The target is a PH domain-containing protein from Caenorhabditis elegans, possibly a single domain of it.

Target sequence: MLTFEFNNKESRFADLGEARDWLEKLEEEIALIMGMQEHCSRPTLTPKESAKNKAVVNYSAATLATLQRKKSEFEIFLKNAEDTLATVSSP

Starting nanobody, numbered sequentially along the chain: QVQLVESGGGLVQPGGRLRLSCAASGFTFSSYAMQWYRQSPGTERELVAAITARFGLADYGDSVKGRFTISRDNAKTTVYLEMNSLKPEDTATYYCSAFHKGKTYWGRGTQVTVSS

All structures and effects on binding here are computed, not measured, and reflect how a structure prediction model judges the interface.

## Mutant 1: S31G

Once S31G is adopted, the binder is predicted to hold the target about as before. Binder S31, in CDR1, only grazes target L32, and glycine does the same, so the serine side chain seems to add little. Binder R54 no longer sits near the like charge of target K25, with no evident gain. The starting design remains the parent.

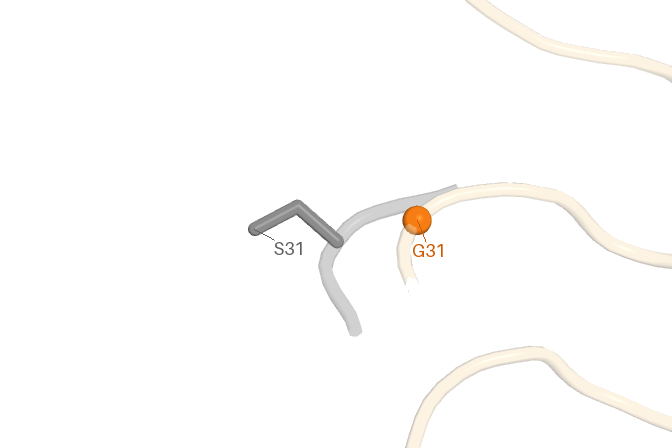
S31G, with no target residue near enough to draw; close-ups show the old side chain in gray, the new one in orange and target residues in blue. Here and below, any dashes link polar atoms that lie close in one sampled model; a bond that most other predictions lack is treated as absent in the text.

## Mutant 2: D59V

The D59V mutant is predicted to bind more weakly than the parent. Binder D59, in CDR2, rests against target Y59. Valine removes the charge and adds a branch near the backbone, either of which may suit this spot poorly. The mutant has no reliable pose to tell them apart, and the parent stays.

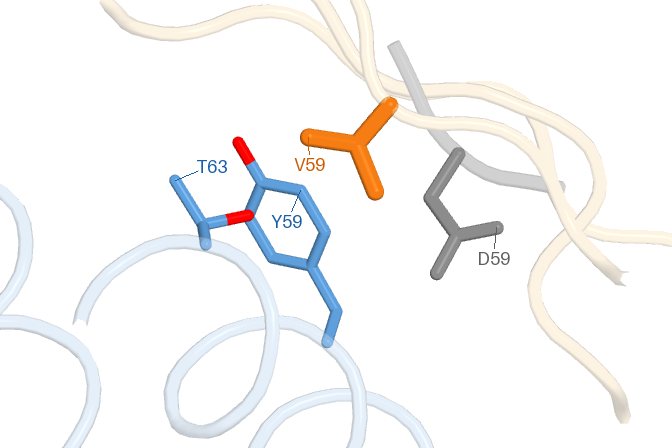
D59V with target Y59 and T63.

## Mutant 3: T52D

In the presence of T52D, predicted binding appears diminished. Binder T52, in CDR2, packs against target E29 and hydrogen-bonds to it. The mutant cannot be placed with confidence, but aspartate would trade a hydroxyl donor for a negative charge beside a glutamate, a likely source of repulsion. T52 is retained.

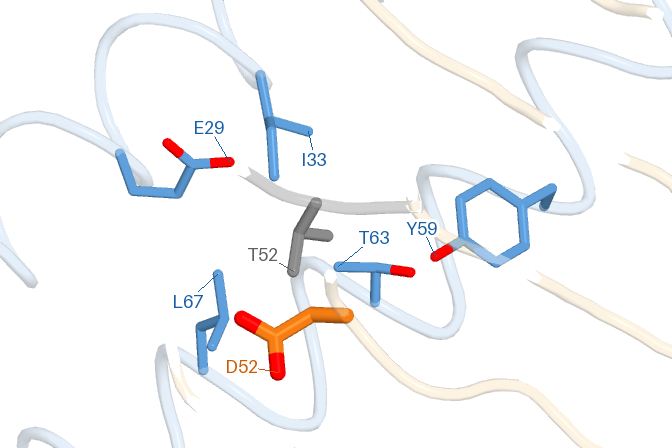
T52D with target E29, I33 and Y59.

## Mutant 4: F99I+K101R+G102R

F99I+K101R+G102R likely disfavors complex formation in the model. All three swaps lie in CDR3. Binder F99 covers target L32, G35, M36 and H39, while binder K101 and G102 only brush target L32 and H39, respectively. Isoleucine may cover that helical surface less well than a flat ring, but with combined swaps and no dependable pose, none can be singled out. The parent is unchanged.

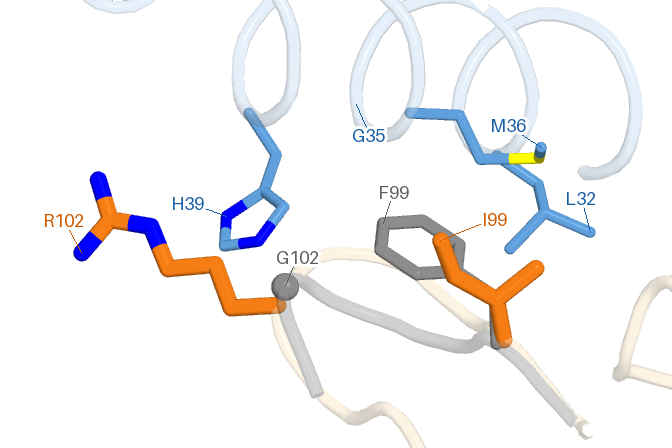
F99I and G102R laid onto the parent's pose, with target L32, G35, M36 and H39.

## Mutant 5: F55Y

With F55Y installed, the nanobody is expected to be an inferior binder. Its F55, in CDR2, nestles among target F6, W22, K25, L26 and E29, with backbone hydrogen bonds to target N7 and E29. Tyrosine adds only a hydroxyl, yet the pose becomes uncertain. This largely nonpolar pocket may lack room or a partner for that group, and F55 stays.

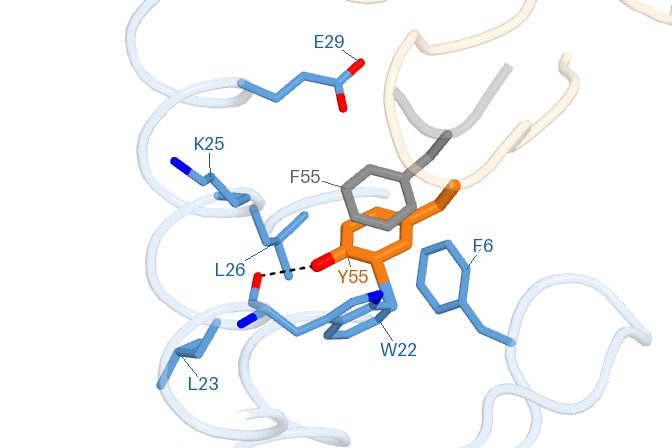
F55Y with target F6, W22, K25, L26 and E29.

## Mutant 6: Y32V+L57Y+F99I

Once Y32V+L57Y+F99I is adopted, the modelled binder grips the target more loosely. Binder Y32, in CDR1, makes no stable contact, but L57, in CDR2, lies against target T66 and L67, and F99 again loses its ring. Altering two packing residues could explain the drop, though no trustworthy pose emerges to apportion it. The swaps are dropped.

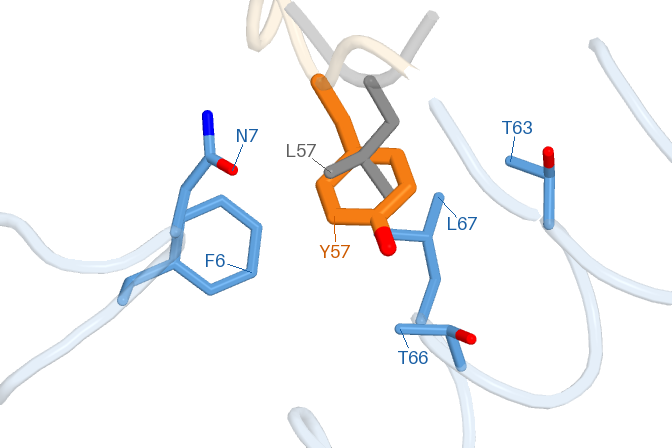
L57Y with target F6, N7, T66 and L67.

## Mutant 7: S31L+Y32T+L57S

The S31L+Y32T+L57S mutant is expected to show weaker binding than the parent, and its placement is unresolved. The two CDR1 positions have little or no contact in the parent, which points to L57S, since serine is probably too small and polar to replace leucine against target T66 and L67. The CDR1 swaps could still contribute. The parent stands.

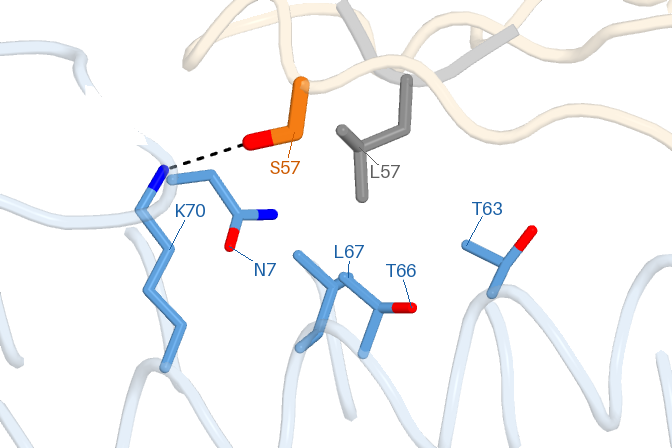
L57S with target T63, T66 and L67.

## Mutant 8: G102R

In the presence of G102R alone, computed binding appears enhanced. Binder position 102 only skims target H39 as either glycine or arginine, so the contacts do not explain the gain. Replacing glycine may stiffen CDR3. The result also suggests that mutant 4 suffers from F99I, K101R or the combination. This mutant becomes the parent.

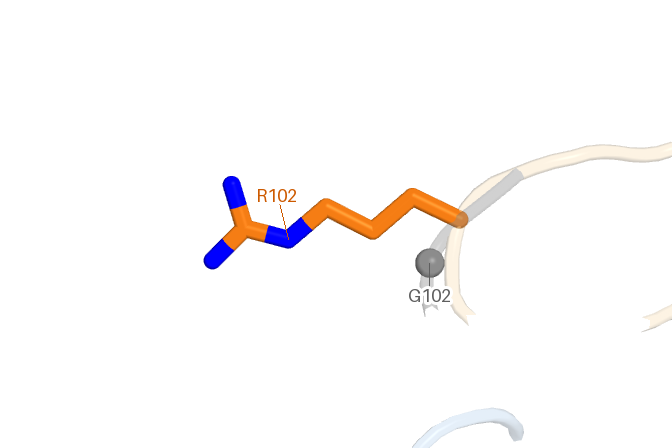
G102R, with no target residue close enough to draw.

## Mutant 9: L57F

L57F likely disfavors the predicted complex. In the current parent, binder L57 fits against target F6, N7, T66 and L67, whereas the phenylalanine mutant finds no convincing pose. Both side chains are hydrophobic, so size or shape probably matters, in keeping with the tyrosine and serine mutants. L57 is kept.

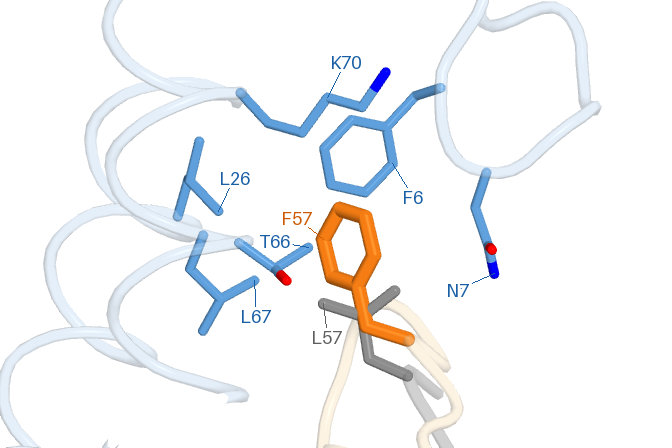
L57F with target F6, N7, T66 and L67.

## Mutant 10: R54E+K103R

With R54E+K103R installed, the nanobody is predicted to be a superior binder. Its R54, in CDR2, forms a salt bridge with target E28 in the parent. Glutamate gives that up and leans on target K25, keeping the backbone hydrogen bond to target E29. A negative charge may suit the nearby lysine, though no new salt bridge appears. Binder position 103, in CDR3, has no lasting contact either way, but the credit cannot be divided. Both swaps enter the parent.

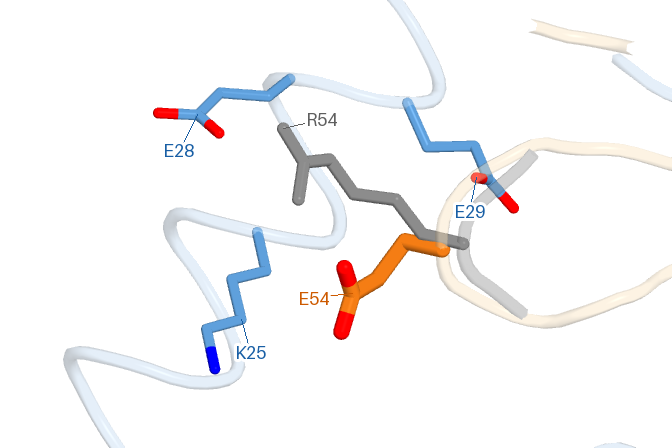
R54E with target K25, E28 and E29.

## Mutant 11: E54S+D59H+F99N

Once E54S+D59H+F99N is adopted, the binder is expected to hold the target far more loosely. The swaps alter binder E54 beside target K25, binder D59 on target Y59, and binder F99 over target L32, G35, M36 and H39. A small, polar asparagine seems a poor cover for that last, mostly nonpolar patch, but there is no credible pose and any of the swaps may contribute. None is carried forward.

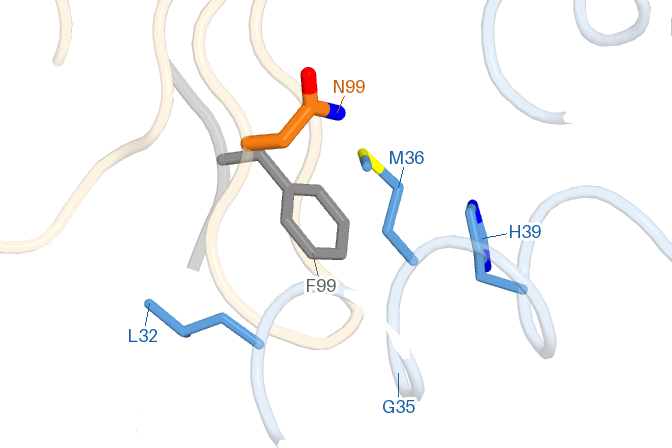
F99N with target L32, G35, M36 and H39.

## Mutant 12: I51Y

The I51Y mutant is predicted to bind much more weakly than the parent. Binder I51, in CDR2, has only a glancing contact with target Y59, too little to explain the loss, and the mutant's pose is unreliable. This residue usually points into a nanobody's core, so a bulky tyrosine may distort the loop it supports. I51 stays.

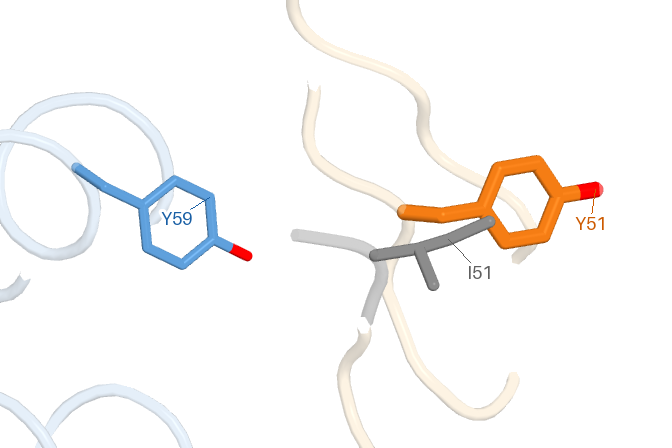
I51Y with target Y59.

## Mutant 13: T104H

In the presence of T104H, modelled binding appears reduced. Binder T104, in CDR3, scarcely reaches target H39. Histidine packs against target V56, but binder D59 loses its contact with target Y59. The larger side chain may shift the binder, making the new contact a poor trade. The parent is retained.

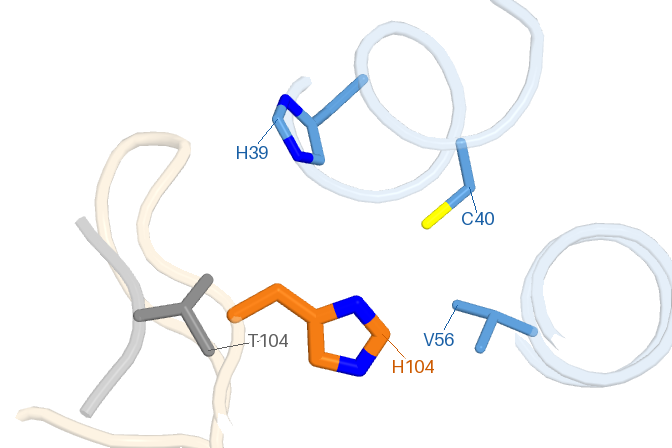
T104H with target H39, C40 and V56.

## Mutant 14: S30G+T52S+A53G

S30G+T52S+A53G likely favors complex formation in the model, and by a large margin. In CDR2, binder S52 preserves threonine's hydrogen bond to target E29 and its packing on target E29 and I33, and adds a backbone hydrogen bond to target Y59. Binder G53 keeps the backbone bond to target E29, while position 30, in CDR1, still makes no steady contact.

Elsewhere, binder A33 settles onto target L32 and M36, as binder E54 leaves target K25 and binder H100 leaves target L32. Smaller side chains may let the loops seat closer to the helices, though no swap is isolated. All three go into the parent.

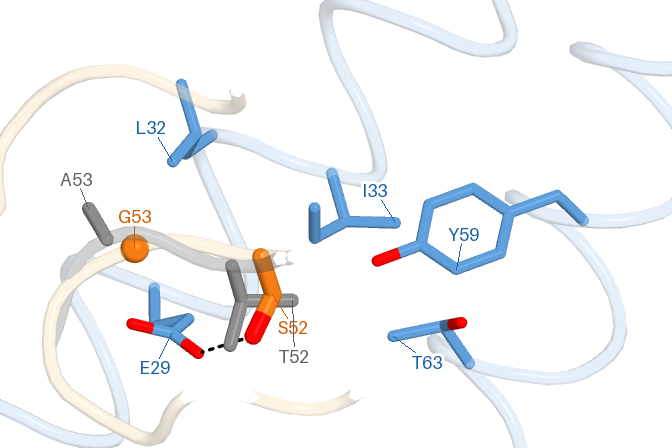
T52S and A53G with target E29, L32, I33 and Y59.

## Mutant 15: Y32L

With Y32L installed, the nanobody is expected to be a roughly equivalent binder. Its residue 32 just brushes target L32, whether tyrosine or leucine, so the ring seems dispensable at this edge of the interface. The parent keeps Y32.

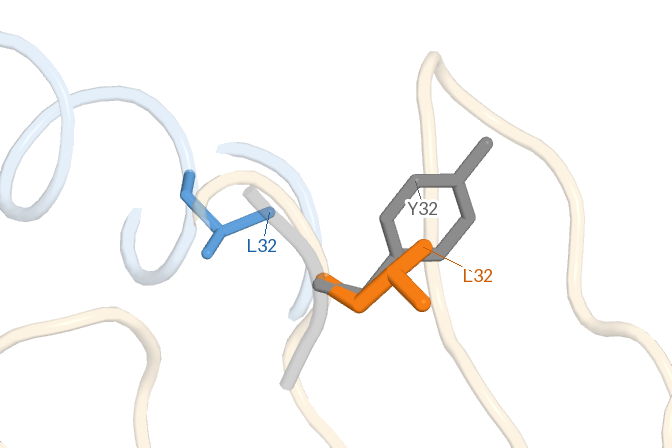
Binder Y32L beside target L32.

## Mutant 16: I51M+F55M

Once I51M+F55M is adopted, predicted binding is far looser. Binder M55 reaches the same pocket as phenylalanine but loses the backbone hydrogen bond to target N7, and binder M51 still only grazes target Y59. Binder A33 also parts from target L32 and binder L57 loses its backbone bond to target Y59, while binder W106 gains contact with target K52. Flexible methionines may brace CDR2 less well, with either swap potentially responsible. Neither is kept.

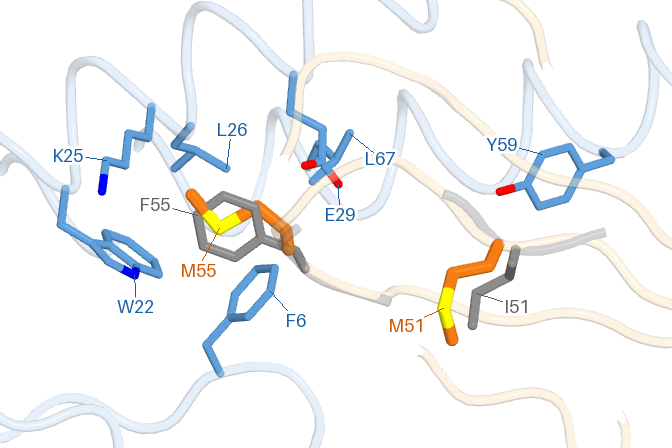
F55M and I51M with target F6, W22, L26, E29 and Y59.

## Mutant 17: L57Q

The L57Q mutant is expected to show far weaker binding than the parent. Binder Q57 retains leucine's packing against target T63, T66 and L67 and the backbone bond to target Y59, but loses target F6 and N7. Binder F55 also slips from target F6, and both F55 and binder G56 lose backbone bonds to target N7. New framework contacts, binder Y37 with target K52 and binder E44 with target K48, do not compensate. Leucine's compact, nonpolar shape seems to hold the target's N-terminal segment against CDR2, and it stays.

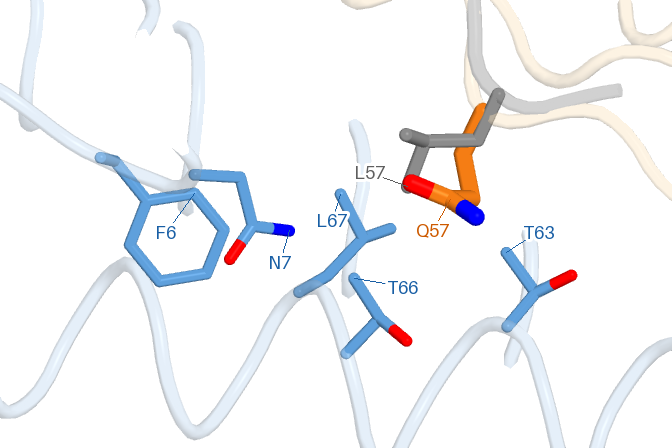
L57Q with target F6, N7, T63, T66 and L67.

## What the target wants

The best design is mutant 14, which carries S30G+T52S+A53G+R54E+G102R+K103R. It has a confidently modelled interface and is predicted to bind far better than the starting nanobody.

Final sequence: QVQLVESGGGLVQPGGRLRLSCAASGFTFGSYAMQWYRQSPGTERELVAAISGEFGLADYGDSVKGRFTISRDNAKTTVYLEMNSLKPEDTATYYCSAFHKRRTYWGRGTQVTVSS

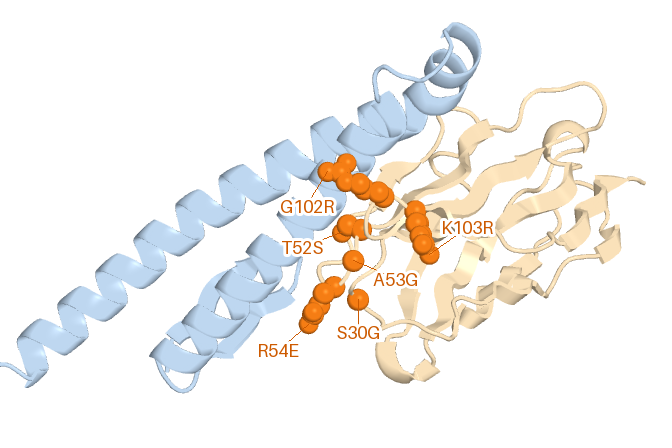
The final complex, with the target in pale blue, the binder in pale orange and side chains that differ from the start as orange spheres.

The predictions favor an interface led by CDR2, with phenylalanine at binder 55 in the pocket around target F6, W22 and L26, and leucine at binder 57 between target F6, N7 and the helix bearing T63, T66 and L67. Target E29 is best met by a small hydroxyl side chain at binder 52 and the backbone of binder 53 to 55, with G53 and E54 favored as parts of combined swaps. Binder A50 and D59 rest on target Y59.

Binder F99 and A33 cover the nonpolar patch at target L32 and M36, though every swap of F99 comes with others. Arginine is favored at binder 102, whose backbone bonds to target H39 in the final model. From the framework, binder L47 lies against target A55 and V56, and binder E44 forms a salt bridge with target K52.

The predictions disfavor an acid at binder 52, tyrosine at 51 or 55, methionines at 51 and 55 together, aromatic or polar residues at 57, valine at 59 and histidine at 104. Binder 31 and 32 tolerate glycine and leucine, respectively, without evident gain.